Mutating a minibinder against a type-4 uracil-DNA glycosylase

The starting design is a 66-residue minibinder with two helices and an acidic tail. Its first helix lies across a largely helical surface of the target, a type-4 uracil-DNA glycosylase from Acidimicrobiaceae, and its second helix adds a smaller patch alongside. All structures and binding effects described here are computed rather than measured, and they may be mistaken.

Target sequence: MGLPELEALEAEVRACHACRLSAGRHQAVPGEGAAPAPLLVVGEGPGAREDELGRPFVGRSGQLLDALLADETGLDRSGLYIANTVKCRPPGNRTPRPDEVEACRGFLARQIHLVDPVVIVALGQSAAAWFLGPGARVGALRGQVLEWEGRALVVTYHPSAALRGGAAIVAALRSDLARASVALAERRR

Starting binder sequence: SSEAEELAMAARYLRLIEKNGIQELMEKYGLKDEKEGQKMYNAYMKKEFKGADDDEDEDEDEDEDD

Predicted structure:
């Protein structure tokens, strides 16, 4: 039940060997959700559970994210799209290197086009940098609605940081998702 | 609502995720003692975040899941 072009793109992702991350993965993780969809959520890259299962955000941080998205936006995965800046798990869950992100960049760019979101949520430093460049700092950029290529962009913490950083980070993430929800309501009309 | 109320609500999400994680591990390994489940969950969380801290910024982020 998706766009044929997105399904073909996801198959390209699964077959991709464009960077070194393909050597260590169990499988690539293209993304998941509806297309078109009004909300796109972008994270850093697959962790261990995602690598094993081929789906984004299926570990503990994903459970937190799903709960917050449901509560703050009313959307589950059938009403949004979730993807990462890189599609393959980095060894040891390290941050993807700039050349790995660059090799993978075309996939997310094409997903944004096909999903055609009204609002994008960028989760964490890697996602923020993908949209806004390497000088982007989540703490400085969160708490507001930015513009990126005619779409609303909300930068916030990655849910794994919230699991490590405790209630204050979760509260900030909740607040930013509520902000994304308001922007979504405003822009869809 | 006050900052304290927002932090209390935020903490409920963390407790829920922790409770669910403990339950999953207890079911997976056949544990019946919640204290044993808690110990295993704590060890799992330390391992899950090992090696995640190689970013320089004002916040820590993610390397485990997603």
């Amino acid at each position: 039940m998706g766009l044929p072009e997105l399904e073909a793109l996801e198959a390209e992702v699964r077959a991709c060997h464009a960077c070194r991350l393909s050597a260590g993965r169990h499988q690539a993780v293209p993304g998941e959700g509806a297309a078109p969809a009004p909300l796109l959520v972008v994270g850093e890259g697959p962790g261990a559970r995602e690598d094993e299962l081929g789906r984004p955000f299926v570990g503990r941080s994903g459970q937190l994210l799903d709960a917050l998205l449901a509560d703050e936006t009313g959307l589950d995965r059938s009403g949004l799209y979730i993807a990462n800046t890189v599609k393959c798990r980095p060894p040891g869950n390290r941050t993807p290197r700039p050349d790995e992100v660059e090799a993978c960049r075309g996939f997310l760019a094409r997903q944004i086009h096909l999903v055609d979101p009204v609002v994008i949520v960028a989760l964490g430093q890697s996602a923020a940098a993908w949209f806004l460049g390497p000088g982007a700092r989540v703490g400085a950029l969160r708490g507001q609605v930015l513009e990126w290529e005619g779409r609303a962009l909300v930068v916030t913490y990655h849910p794994s940081a919230a699991l490590r950083g405790g209630a204050a980070i979760v509260a900030a993430l909740r607040s930013d998702l509520a902000r994304a929800s308001v922007a979504l309501a405003e822009r869809r009309r | 609502s006050s900052e304290a109320e927002e932090l209390a609500m935020a903490a409920r999400y963390l407790r829920l995720i922790e409770k669910n994680g403990i339950q999953e591990l207890m079911e997976k390994y056949g544990l019946k003692d919640e204290k044993e489940g808690q110990k295993m969950y704590n060890a799992y969380m330390k391992k899950e975040f090992k090696g995640a801290d190689d970013d320089e910024d004002e916040d820590e982020d993610e390397d485990e899941d997603d």

On the binder's first helix, L7, A10 and L14 cover the target between L163 and A171. Y13 lies among target L64, A67, L68, V170 and R174 and hydrogen bonds to D71, with binder I17 close by. Salt bridges flank this mostly nonpolar strip, from binder E6 to target R174 and from binder E24 to target R60. On the second helix, M45 meets target R60, and F49 rests against target S160, L163 and R164. Each step mutates the running best, which is initially this design.

The first step combines A10W with D63Y and D65S. A10 sits against target A167, V170 and A171, while the two tail aspartates have no lasting partner. The variant is strongly disfavored by the calculation and cannot be placed reliably on the target. Tryptophan is probably too large for the space that alanine occupies, although the tail mutations may contribute.

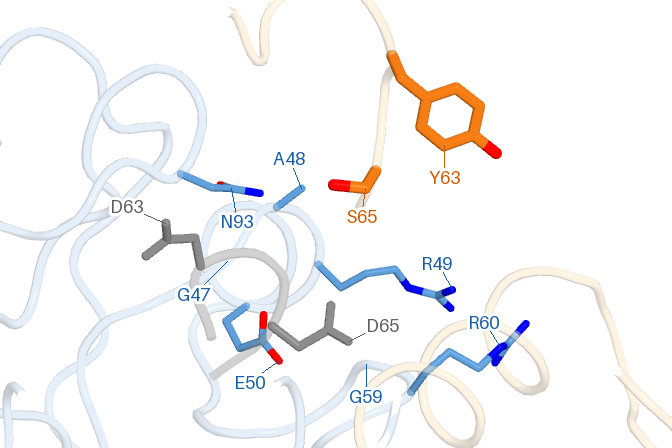
D63Y and D65S, laid onto the earlier pose near target R49, E50, R60 and N93, with old side chains in gray, new ones in orange and target residues in blue. Each close-up shows one of several predicted models, with close polar atoms joined by dashes; the discussion ignores those that don't recur across predictions.

D55T, E64D and D65R all fall in the tail, and of these positions only D55 has a contact, a hydrogen bond to target T95. The combination is predicted to be neutral and is not kept. The binder shifts, none of the new residues holds a contact, and F49 leaves target R164. The bond to T95 therefore seems to be worth little.

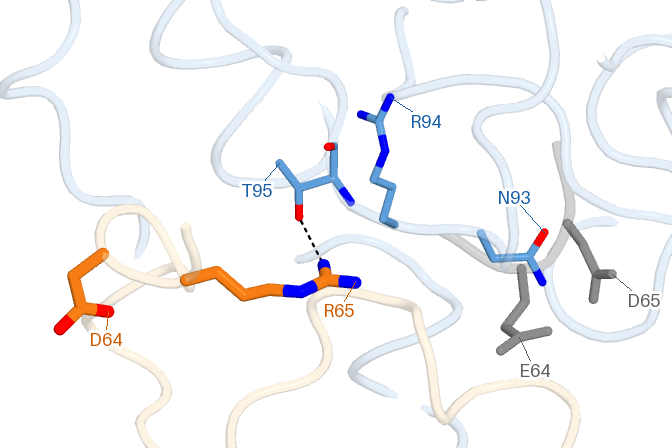
D65R and E64D near target N93, R94 and T95, with the old binder laid onto the new pose.

The next step makes M9V, E34K and D54E. M9 leans on target R174, D54 hydrogen bonds to target T95, and E34 has no regular partner. The result is expected to be a much weaker binder, with no well-defined binding mode. Valine is shorter than methionine and less comfortable in a helix, which might matter here, but its effect cannot be separated from the others.

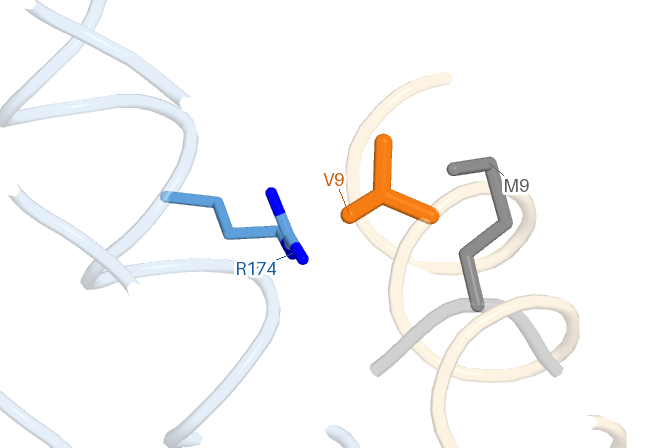
M9V beside target R174.

I17T alters a residue that touches target R60, Q63 and L64, and comes with E56L and D65N at free tail positions. Together they are predicted to be strongly deleterious, and the binder's placement becomes uncertain. A small, polar threonine would plausibly cover target L64 less well than isoleucine does.

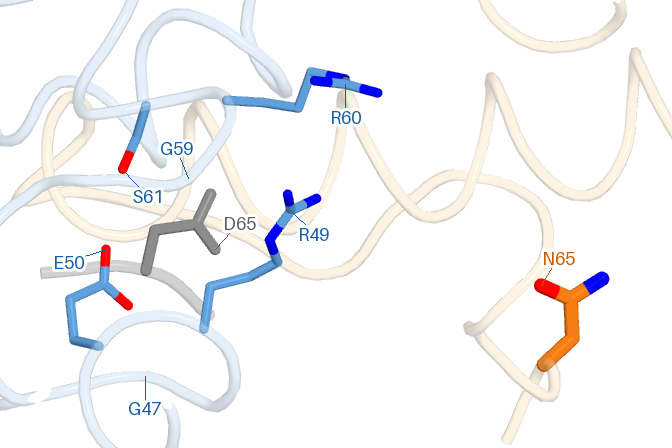
D65N, laid onto the earlier pose near target R49, E50, R60 and S61.

E6D shortens the side chain that pairs with target R174, A10E replaces the alanine facing target A167, V170 and A171, and D59G changes an unengaged tail residue. The calculation heavily disfavors this variant and finds no dependable arrangement for it. A likely cause is that glutamate brings both bulk and charge into a close nonpolar contact, where it would have to shed water.

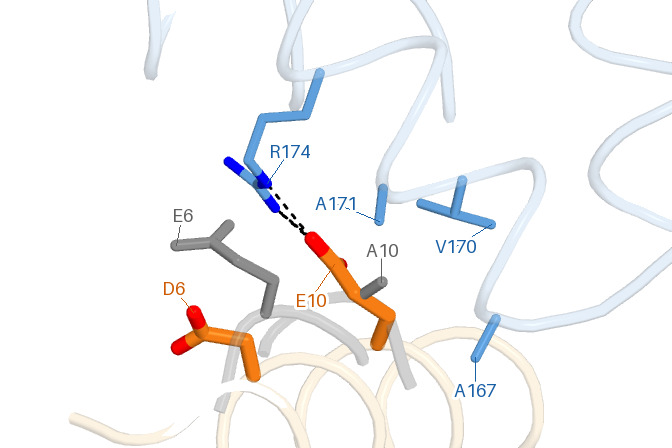
A10E and E6D with target A167, V170, A171 and R174.

A10W then appears with L7Y and E64L. L7 lies on target A167 and A168, next to the patch under A10, whereas E64 makes no lasting contact. A much weaker binder is expected, and no clear pose emerges. Both variants containing W10 fare alike, which suggests, without isolating the mutation, that a large ring holds the helices apart.

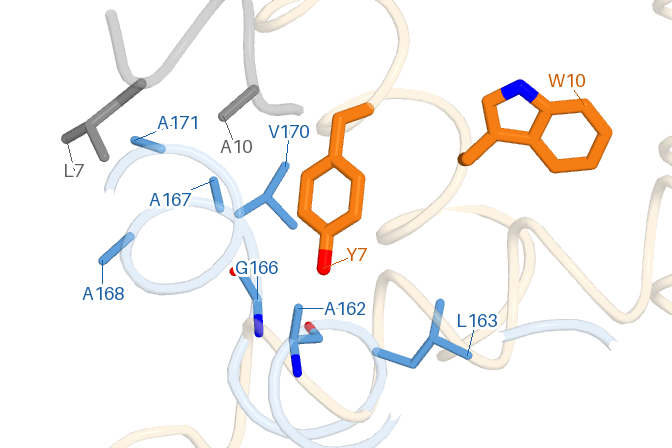
A10W and L7Y, laid onto the earlier pose near target A167, A168, V170 and A171.

M9I, N20R and F49Y involve both helices. M9 contacts target R174, N20 has no steady partner, and F49 touches target S160, L163 and R164. This set is predicted to be strongly beneficial and becomes the running best.

I9 keeps the contact with target R174, and R20 reaches target Q63, though it also approaches the like charge of R60. Y49 lies against target R60, S61, S160 and L163 and hydrogen bonds to the backbone of R60 and S61. The binder shifts, so that L14 loses target A167 while E48 gains hydrogen bonds to target N93 and the backbone of target A48. The tyrosine hydroxyl offers an attractive explanation, since it adds a polar anchor while preserving the aromatic ring, but the gain belongs to the three mutations jointly.

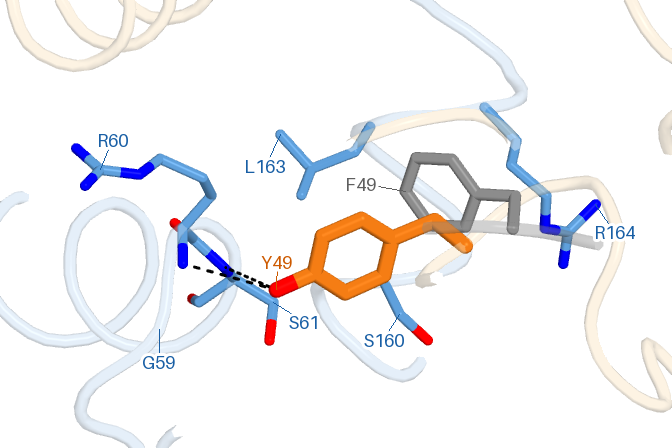
F49Y among target G59, R60, S61, S160, L163 and R164.

On this background come A10G, K50G and G51A. A10 still faces target A167, V170 and A171, K50 lies against target R164, and G51 has no partner. The variant is favored by the calculation, and all three mutations are carried forward. G10 only grazes target A167 and V170, G50 only grazes R164, and A51 remains free. These lighter contacts do not explain the gain by themselves. Glycine may let the first helix settle more closely, or removing the lysine may relieve repulsion from target R164.

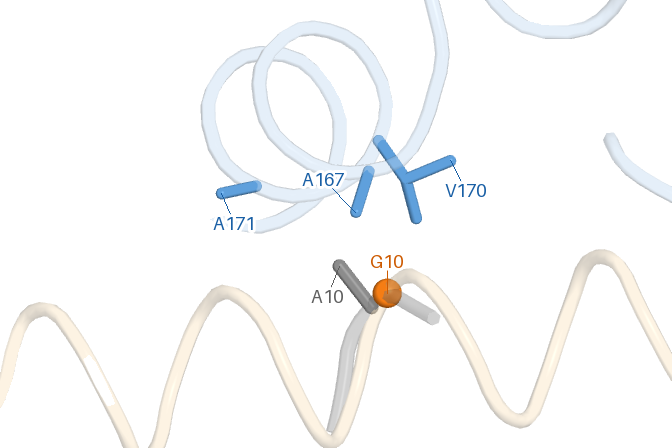
A10G opposite target A167, V170 and A171.

I17K, Y44D and Y49D introduce three charges. I17 contacts target R60, Q63 and L64, and Y44 brushes target R49 and R60. Binder Y49 spans the R60 and L163 regions of the target, with its own backbone now bonded to target R164. The mutations are predicted to be highly deleterious, leaving no trustworthy pose. Aspartate can reproduce neither the reach nor the ring of tyrosine, and lysine probably suits the surface of target L64 poorly.

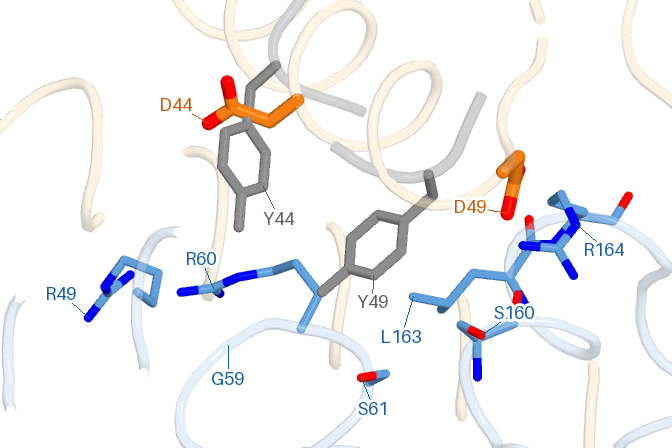
Y49D and Y44D, laid onto the earlier pose near target R49, R60, S61, L163 and R164.

The following step joins I9V and R20I with Y49F. I9 touches target R174, R20 now only skims target R60 and Q63, and Y49 bonds to the target backbone at R60 and S61. This variant is expected to be a far weaker binder. V9 retains R174 and I20 lightly meets Q63, but in the shifted pose F49 keeps only target R164, and E48 loses target A48. The pattern supports a role for the hydroxyl in positioning the second helix, although two other residues change with it.

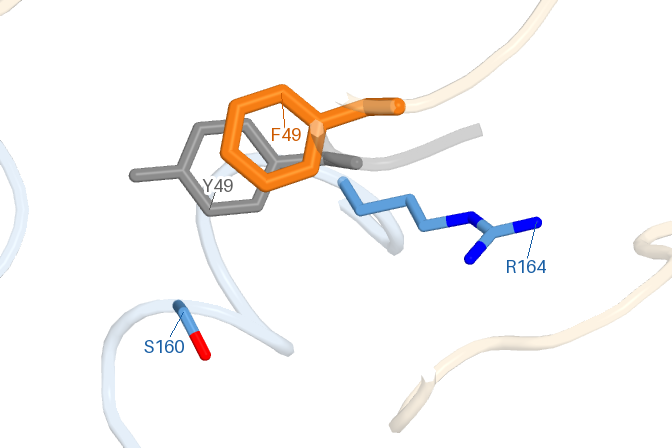
Y49F near target S160 and R164, with the old binder laid onto the new pose.

L14H, Y49E and G50D replace, respectively, a leucine lying on target G166 and V170, the tyrosine bonded to target R60 and S61, and a glycine at the edge of target R164. The calculation strongly disfavors them, and the binder finds no settled position. Acidic residues might seem suited to the nearby arginines, but any attraction apparently fails to repay the loss of the leucine and tyrosine contacts.

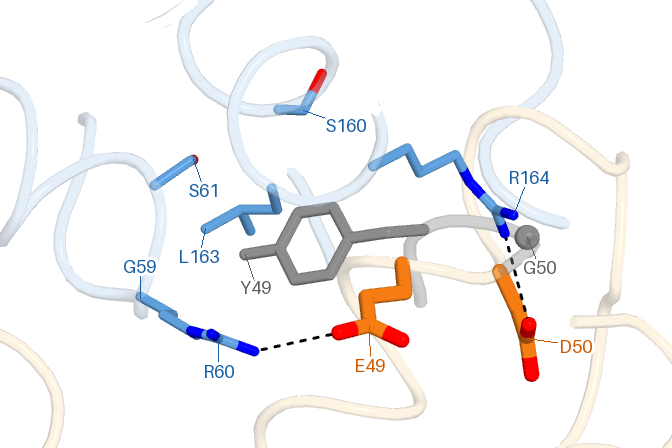
Y49E and G50D with target R60, S61, S160, L163 and R164.

Next are I9Q, E24H and M45D. I9 rests on target R174, E24 forms a salt bridge with target R60, and M45 touches both R60 and L163 of the target. The predicted effect is strongly deleterious. Q9 still meets R174, and H24 has no partner. Target R60 instead pairs with binder D45 and hydrogen bonds to binder Y41, while the pose moves and E48 loses target A48. A relocated salt bridge seems a poor exchange for the original pairing and the nonpolar contact of methionine.

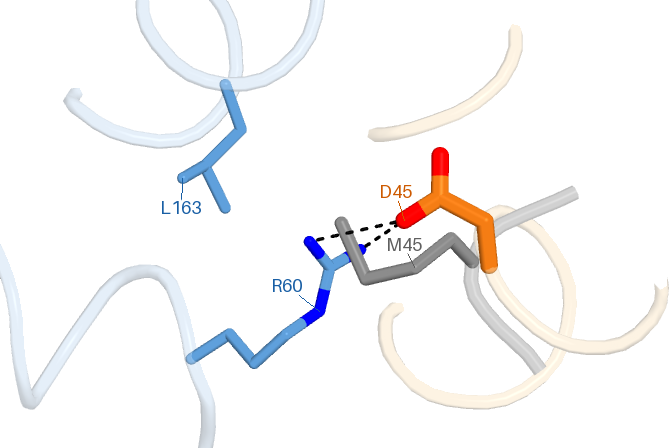
M45D beside target R60 and L163.

I17F, Y44W and M45E surround target R60, which all three original residues touch, Y44 only faintly. I17 also meets target Q63 and L64, and M45 meets target L163. The variant is expected to be a much weaker binder and has no reliable placement. The larger rings may crowd this region, and an acid at position 45 again removes nonpolar surface from beside L163.

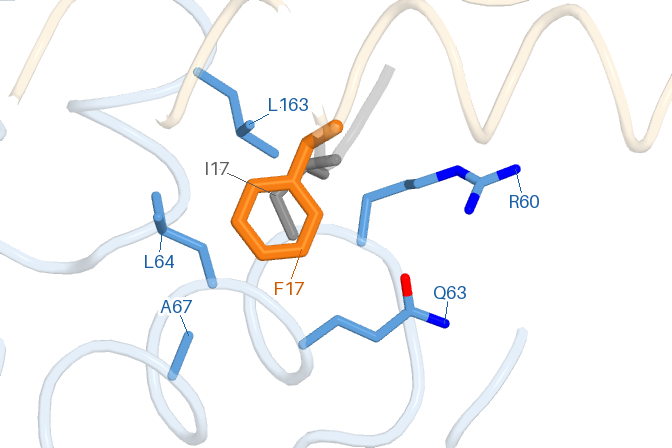
I17F among target R60, Q63, L64, A67 and L163.

Another step makes L7P, R20G and E48L. L7 covers target A167 and A168, R20 lies at the fringe of target R60 and Q63, and E48 hydrogen bonds to target A48 and N93. The set is sharply disfavored by the calculation, and the bound geometry is unresolved. Proline and glycine can both destabilize a helix, and leucine cannot make the side-chain hydrogen bonds of glutamate, so several causes are plausible.

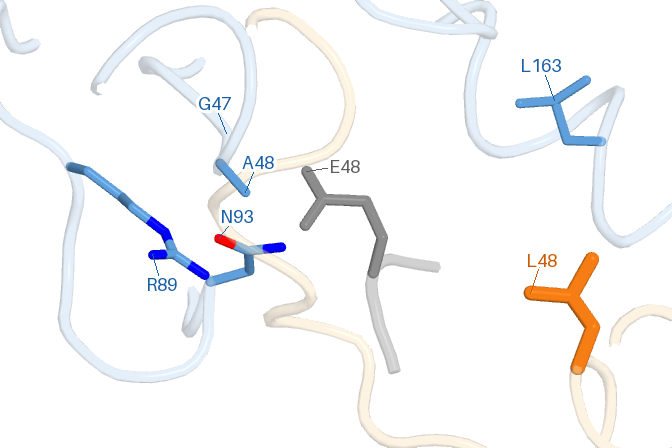
E48L, laid onto the earlier pose near target G47, A48, R89, N93 and L163.

L7E, Y13L and Y49F change the leucine over target A167 and A168 and two hydrogen-bonding tyrosines, Y13 at target D71 and Y49 at target R60 and S61. They are predicted to be strongly deleterious. In the shifted complex, E7 makes only glancing contacts, and L13 reaches just L64 and L68 of the target. F49 retains much of the tyrosine's packing but none of its hydrogen bonds. Reduced coverage by the first helix and the loss of both hydroxyls probably act together.

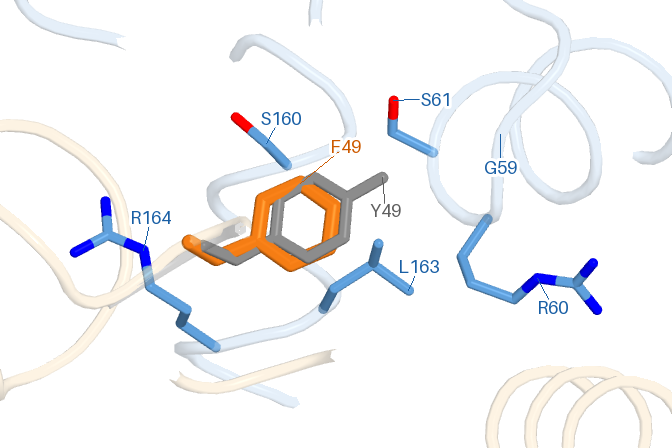
Y49F among target G59, R60, S61, S160, L163 and R164.

E6D, I17M and Y41W each preserve the general character of the side chain. E6 pairs with target R174, I17 contacts target R60, Q63 and L64, and Y41 just reaches target R60. The variant is expected to be a weaker binder, though the loss is less severe than in the preceding step. D6 keeps the salt bridge, and W41 and Y44 settle against R60 as the pose shifts. M17 touches target R60 and L163 but leaves Q63 and L64, which may account for the decline.

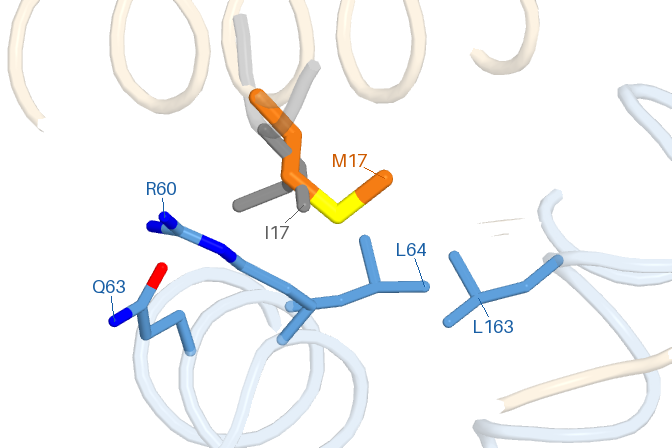
I17M with target R60, Q63, L64 and L163.

The best design overall carries M9I, A10G, N20R, F49Y, K50G and G51A. It is expected to be a much stronger binder than the starting design, and its interface is modelled with confidence.

Final binder sequence: SSEAEELAIGARYLRLIEKRGIQELMEKYGLKDEKEGQKMYNAYMKKEYGAADDDEDEDEDEDEDD

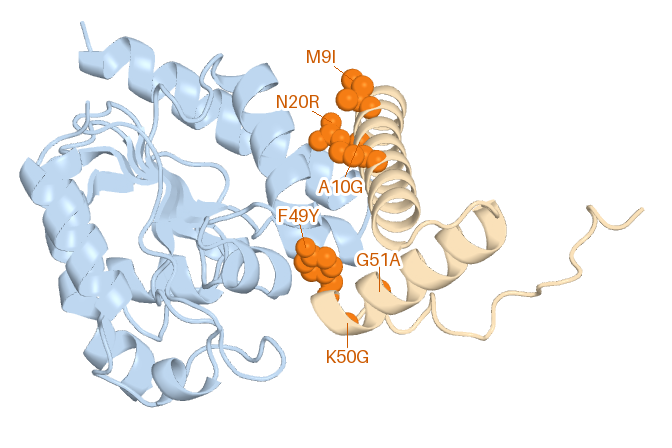
The whole final complex, with the target in pale blue, the binder in pale orange and the side chains that differ from the start as orange spheres.

Against this target, the predictions favor a first helix with a close-fitting nonpolar face. Binder L7 and L14 cover the target's small residues from G166 to V170, I17 lies over target Q63 and L64, and Y13 combines broad packing with a hydrogen bond to target D71. Position 10 appears to need glycine or alanine. At the edges, E6 and I9 engage target R174, and E24 pairs with target R60. On the second helix, the favored arrangement has methionine at 45 against target R60 and L163, glutamate at 48 bonded to target A48 and N93, and tyrosine at 49 reaching the backbone of target R60 and S61. The acidic tail holds no steady contact in the final model.

The predictions disfavor variants with bulk or charge at position 10, polar or charged replacements at 14, 17 and 45, proline in the first helix, or loss of either the Y13 or the Y49 side chain. Even the nonpolar alternatives to I17 occur only in disfavored variants, and adding acids near the target's arginines does not appear to compensate for lost packing. Because every step changes three residues, each of these single-position preferences remains an inference.